Designing a minibinder against a bacterial DinB-like domain-containing protein

Target: MMDSLEHKKYPIGKFEYAGEITDQHIDQYIGTIKNFPTKLKDAIRNFSDDMLDTQYRMDGWTVRQLVSHLADSHMQSFSRFKLALTEDNPTIKPYDEAKWAELQDCRNEPVKASLMILDGLHCRWTHLLKTMTNKDFERTFFHPEHNKKIYLRDNVAFYAWHCRHHLAHIESLIKEKGWA

Starting binder: MARRERISEGYFLWLLFLFERFLRAAREEGISEEEAARRFAEEQREEYTDPAVQAFLRSEGFYELLSRYLRRFRR

Modelled complex:
């Protein structure tokens, strides 16, 4: 039952963020995640160290740091899927992305190591995703920073978006700098 | 540059992801992006009590920042 104040407060509805996630949407998200490591590698294949050490956005991260962050973030996500599939609404531990990005393996390592992590990780991750049932996608984990349950169906949608989002940042940087 | 309260990168990206979906639904209903941003901010402020999230969601540039960020990668 919705009163008039609640109606005006949530005219679109909380679940109506971009509509329902269908089986076809999930297949598209899995495809995006599967193809991401190849697309990332292709986008930066000929980047020099100077290009890798260029900031891709205003908050100070370089492309090098971004590539390492992607490996870290996606390892965390893969682990969260496995926890949610084997435990009932487990609490995950948030991590400090900004502080992790300042560690030496993010700041000063060749991007090849992070790209290799992504290759292996996305292979296993998408295999797992392809075997999940509709019931599996209804499983959750608790994110204490968000203070809410995160459904795996929404988490897969988010990481497909996350892949596209960061690739678009790199592609925009390439265009802006004239590196194409 | 030092900031007293900041949301995490992961949480900012999650909010941006939700906002993009909210905007898509709002466009289908004929709601302007500015009004959608305002409504989204109100909804998120009621969902979260974290002080850094509250400070970010109350900033005058919040919905403009989100809209600009999404506009760069639309399509």

All structures here are computer models, and every effect on binding is predicted from them rather than measured.

Round 1. Would replacing the reference (the best binder so far, initially the starting one) with its Y11F, E29R, E47D, Y69K variant improve binding?

Prediction: No, it is a lateral move, and the reference stays. In the binder's first helix, F11 still lies against target H146 and adds E145. Binder D47 trades a salt bridge with target K14 for one with K148, K69 loses the tyrosine's contact with target H169, and R29 only grazes the target. Gains and losses may cancel.

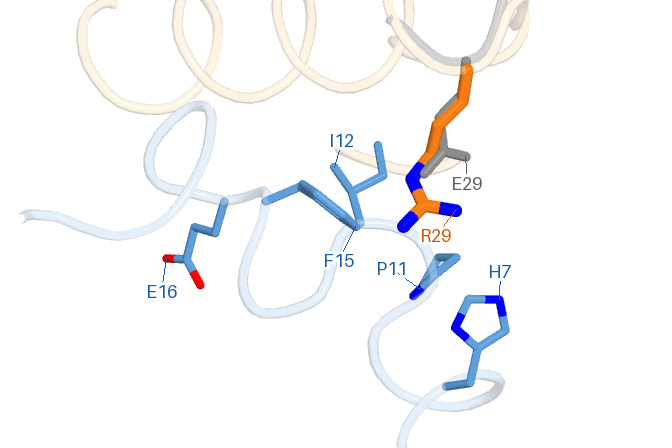
E29R near target P11 and I12, with the old side chain gray, the new one orange and target residues blue. Here and below, any dashes link polar atoms that lie close in one sampled model; a bond that most other predictions lack is treated as absent in the text.

Round 2. Quick question: do G10Y, W14L and F73W make the binder bind better?

Prediction: No, it binds worse. The variant has no reliable modelled placement, so only the old contacts offer clues. Leucine may not fill the space W14 occupies against target H146, I150 and F158. Larger rings could also crowd target E97 at position 10, or H165 and H169 at position 73.

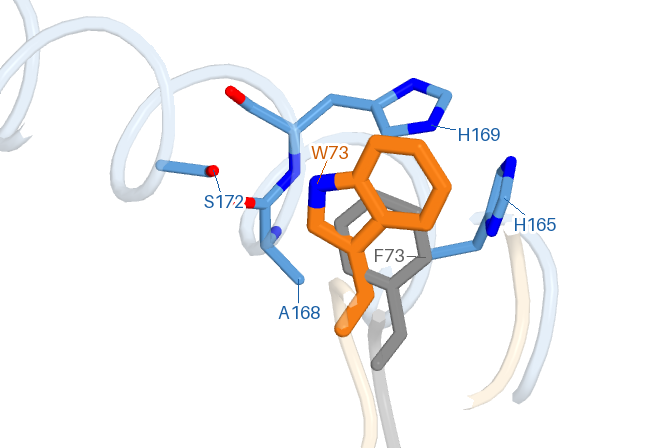
F73W beside target H165, A168 and H169.

Round 3. Is the S8R, Y11L, W14Y, E20R variant a stronger binder?

Prediction: No, it binds about as well and is not kept. Binder Y14 retains the tryptophan's partners, suggesting that another large aromatic can serve, and L11 still covers target H146. Binder R8 forms a salt bridge with target E145, while R20 trades a hydrogen bond to target W161 for packing and brings its positive charge near R164.

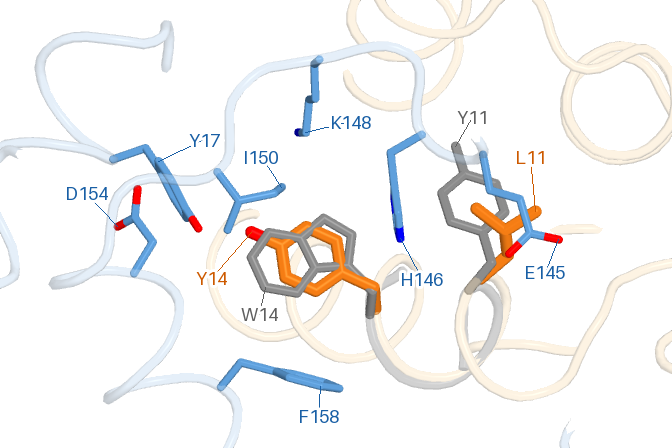
W14Y and Y11L near target E145, H146, I150 and F158.

Round 4. How do E20L, R21L, A25L and A26Y change affinity?

Prediction: They probably lower it sharply, and the binder's position becomes uncertain. Leucines cannot reproduce binder E20's hydrogen bond to target W161 or R21's salt bridge with target D154. Replacing the alanines that skim target I12 may add crowding.

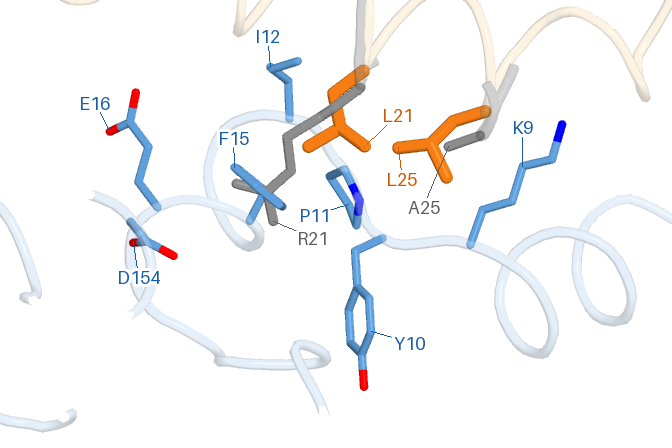
R21L and A25L near target I12, F15 and D154.

Round 5. Do S8E, L13E and E43Q improve complementarity at the interface?

Prediction: No, binding worsens, with no dependable bound structure. Binder S8 hydrogen-bonds to target E145, which a glutamate might repel. Glutamate may also fit poorly where binder L13 meets target F158, W161 and H165. Q43 alters a residue resting on target Y10.

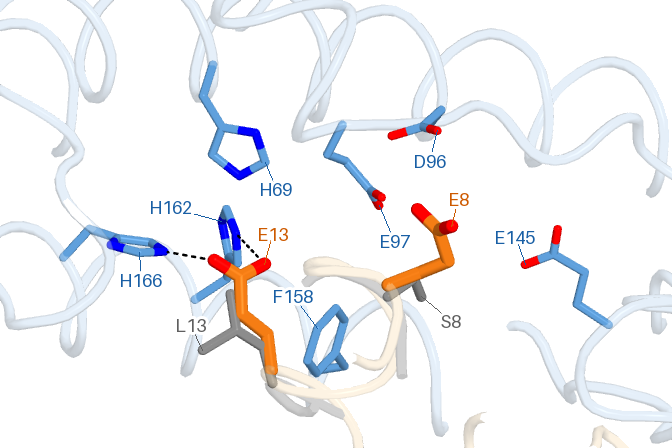
L13E and S8E near target E145, F158, H162 and H166.

Round 6. Would exchanging the reference for the L16F, L18Q, E47I variant improve binding?

Prediction: No, it is a large setback, and the model cannot place the binder reliably. Isoleucine cannot make binder E47's salt bridge with target K14. Binder F16 may be too bulky against target W161, and Q18 too polar to replace leucine against target Y17.

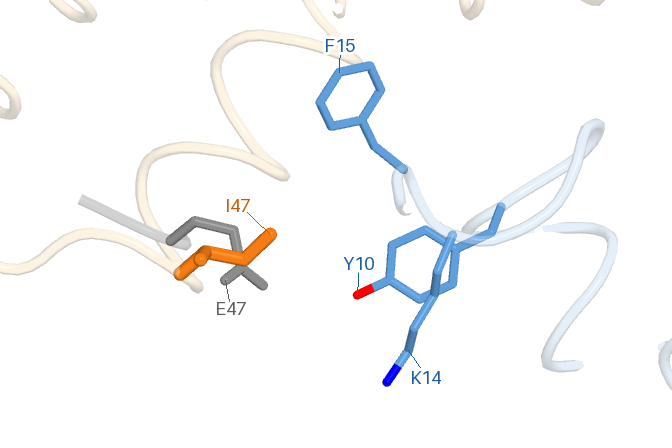
E47I near target Y10, K14 and F15.

Round 7. Quick question: do E9H, G10E and Y69E make the binder bind better?

Prediction: Yes, binding goes up, and this becomes the reference. Binder H9 stays against target W61 and adds hydrogen bonds to target H69 and H166. Binder E10 keeps its backbone bond to target E97 and gains a salt bridge with R80 and a hydrogen bond to H143, which may outweigh repulsion from E97. From the fourth helix, binder E69 takes over the salt bridge with target R57 that E9 gives up.

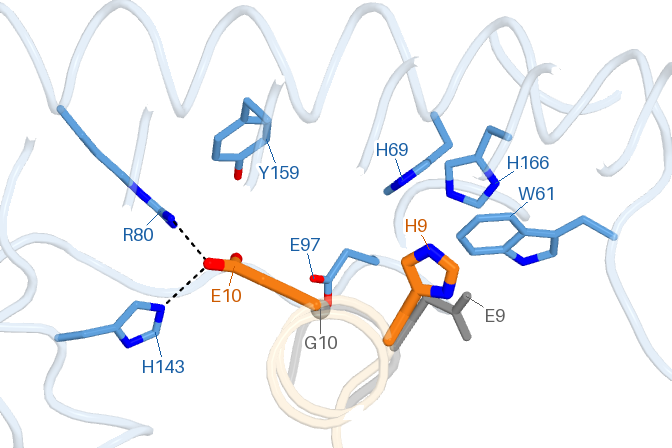
E9H and G10E among target W61, H69, R80, E97 and H143.

Round 8. Is the F22I, E29M, F73H variant a stronger binder?

Prediction: No, it is weaker. Binder I22 and M29 both lose their predecessors' contact with target I12. Binder H73 hydrogen-bonds to target H165 but no longer covers A168 and H169 as phenylalanine does. The new bond may not repay the lost packing.

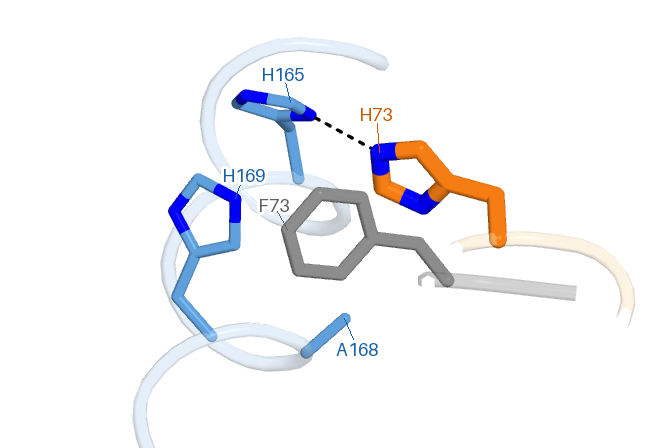
F73H beside target H165, A168 and H169.

Round 9. How do L13D, F22S and Y48W change affinity?

Prediction: They probably raise it, and all are carried forward. The binder shifts, and its D13 stays against target F158 and W161 while hydrogen-bonding to H162 and H166. The short aspartate may suit this histidine-lined spot better than leucine or the longer glutamate. In a loop, binder W48 covers target E145 and H146 rather than H146 and K148, while S22 gives up phenylalanine's contacts with target I12 and F15.

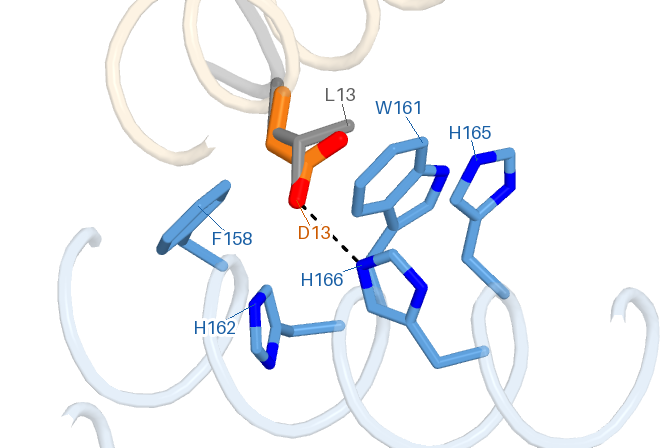
L13D among target F158, W161, H162 and H166.

Round 10. Do Y11I, F19L, E29R and R72E improve complementarity?

Prediction: Yes, binding improves, giving a new reference. The binder shifts again. Its I11 nestles against target E145 and H146, replacing tyrosine's contacts with H143 and E145, and its S8 and H9 regain hydrogen bonds to target E145 and H69, respectively. Binder E72 removes a positive charge near target R57, while L19 and R29 have little or no contact. The gain cannot be assigned to one swap.

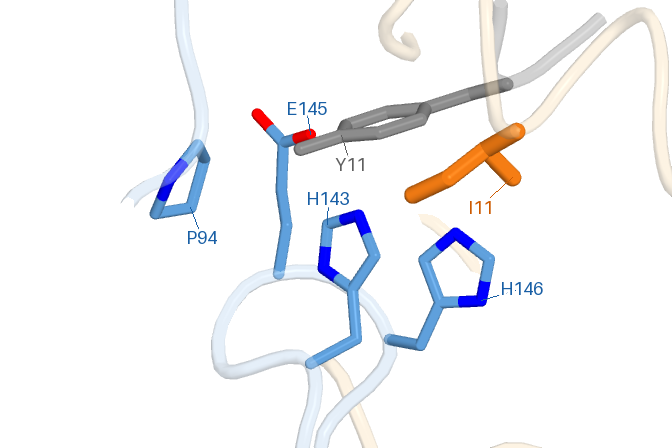
Y11I beside target H143, E145 and H146.

Round 11. Would the H9R, F17Q, L18G variant be an improvement on the reference?

Prediction: No, it is a major setback. Binder R9 finds a salt bridge with target D59 but loses histidine's bond to target H69. Binder Q17 no longer reaches target A157, and G18 leaves target Y17 uncovered and may loosen the helix. Binder E69 also loses its link to target R57.

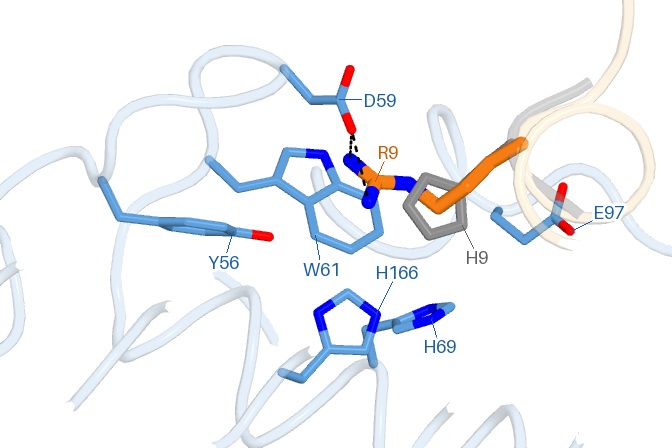
H9R near target D59, W61 and H69.

Round 12. Quick question: do E10Y, F40R and D50H make the binder bind better?

Prediction: No, it binds worse. Binder Y10 reaches target H143 and H146 but forfeits the salt bridge with R80, a plausible cost. Binder R40 gains contact with target Y17, though it may disturb the binder's own packing. H50, like the aspartate, merely brushes target E145.

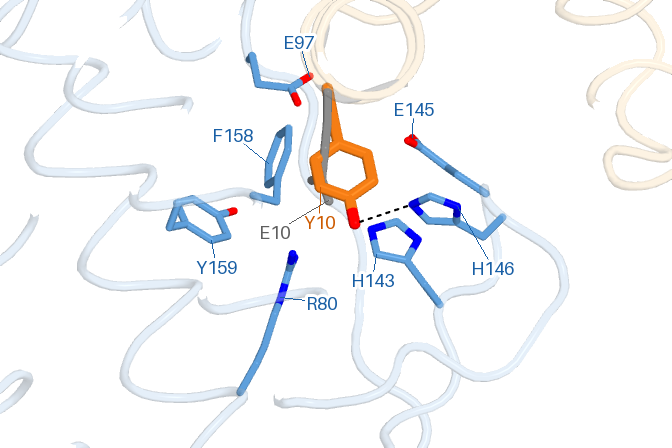
E10Y near target R80, H143 and H146.

Round 13. Is the F17L, F40M, E43A variant a stronger binder?

Prediction: No, it is much weaker. Binder L17 keeps target F158 and W161 but, like glutamine earlier, misses A157, suggesting that this site needs the full ring. M40 and A43, in the second helix, make no lasting target contact, though effects on the fold remain possible.

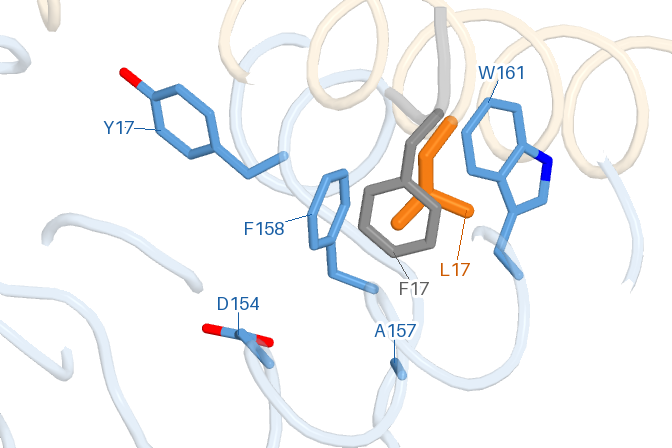
F17L beside target A157, F158 and W161.

Round 14. How do D13L, S22F and E69F change affinity?

Prediction: They probably lower it. Binder F69 loses the salt bridge with target R57 and the hydrogen bond to H169, and F22's added contact with target F15 and E16 apparently does not compensate. Both aspartate and leucine at position 13 now simply lie against target F158 and W161, so the contacts reveal little about that swap.

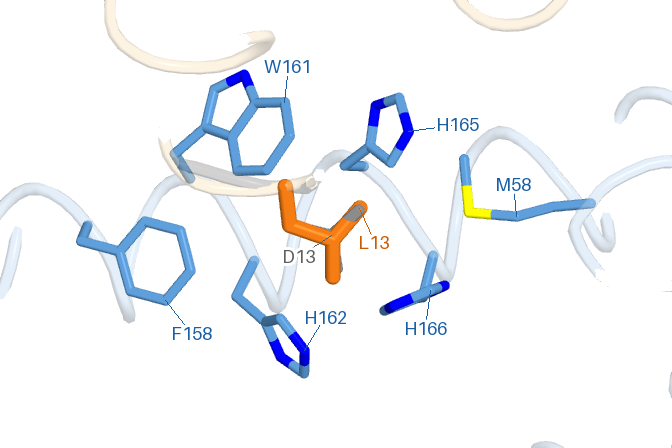
D13L among target F158, W161 and H162.

Round 15. Do W14T, E20I and R39V improve complementarity?

Prediction: No, binding worsens greatly. Binder T14 keeps target H146 but loses I150, D154 and F158, probably leaving a gap. Binder I20 cannot hydrogen-bond to target W161, and V39 remains peripheral. The binder shifts, and its L18 and E69 lose hold of target Y17 and R57, respectively.

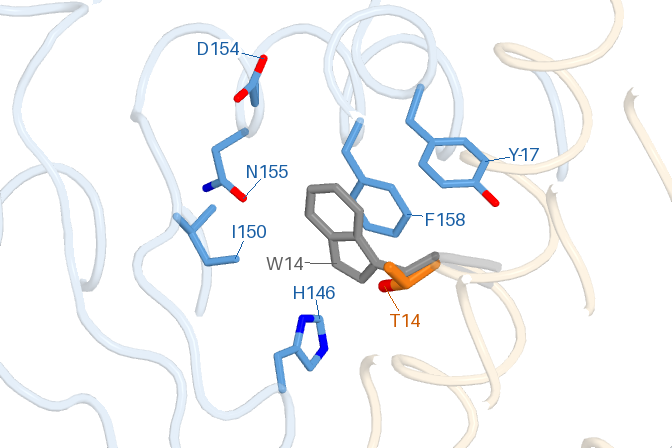
W14T near target H146, I150, D154 and F158.

Round 16. Would trading the reference for the A25G, A36P, R74P variant improve binding?

Prediction: No, it is a lateral change and is not kept. These binder positions have at most glancing target contact before and after, which may explain why even glycine and proline are tolerated.

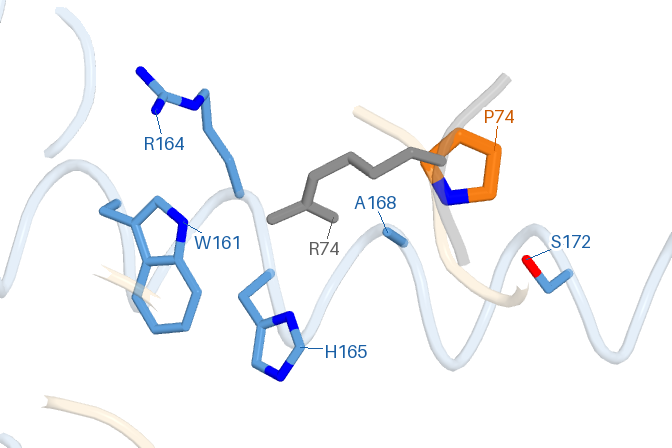
R74P near target W161, A168 and S172.

The best design comes from round 10 and is predicted to bind far better than the start. It carries E9H, G10E, Y11I, L13D, F19L, F22S, E29R, Y48W, Y69E and R72E.

Final binder: MARRERISHEIFDWLLFLLERSLRAARERGISEEEAARRFAEEQREEWTDPAVQAFLRSEGFYELLSRELREFRR

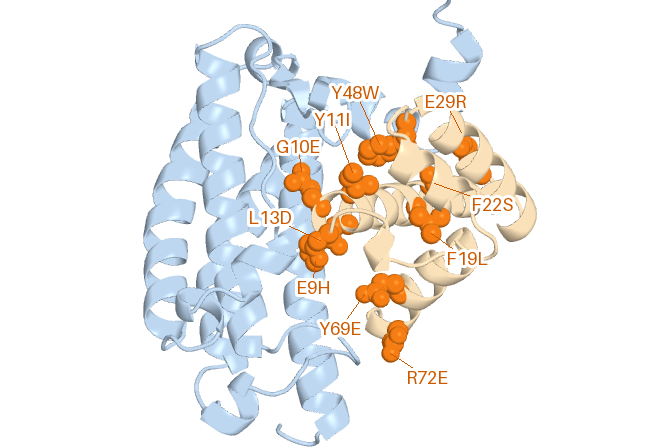
The final complex, with the target pale blue, the binder pale orange and side chains that differ from the start as orange spheres.

Because the swaps come in groups, the preferences at each position are inferences. The predictions favor a first helix with a large aromatic at binder position 14 against target H146, I150 and F158, phenylalanine at 17 against A157, F158 and W161, and leucines at 16 and 18 against target W161 and Y17. Around this core they favor histidine at 9 for target H69, glutamate at 10 for R80 and H143, isoleucine at 11 beside E145 and H146, aspartate at 13 near F158 and H162, and polar residues at 20 and 21. Elsewhere, they favor tryptophan at 48 by target H146, glutamate at 69 for R57, and phenylalanine at 73 against H169.

They argue against shrinking binder positions 14, 17 or 18, putting tyrosine at 10, or placing purely nonpolar side chains at 20, 21 or 69.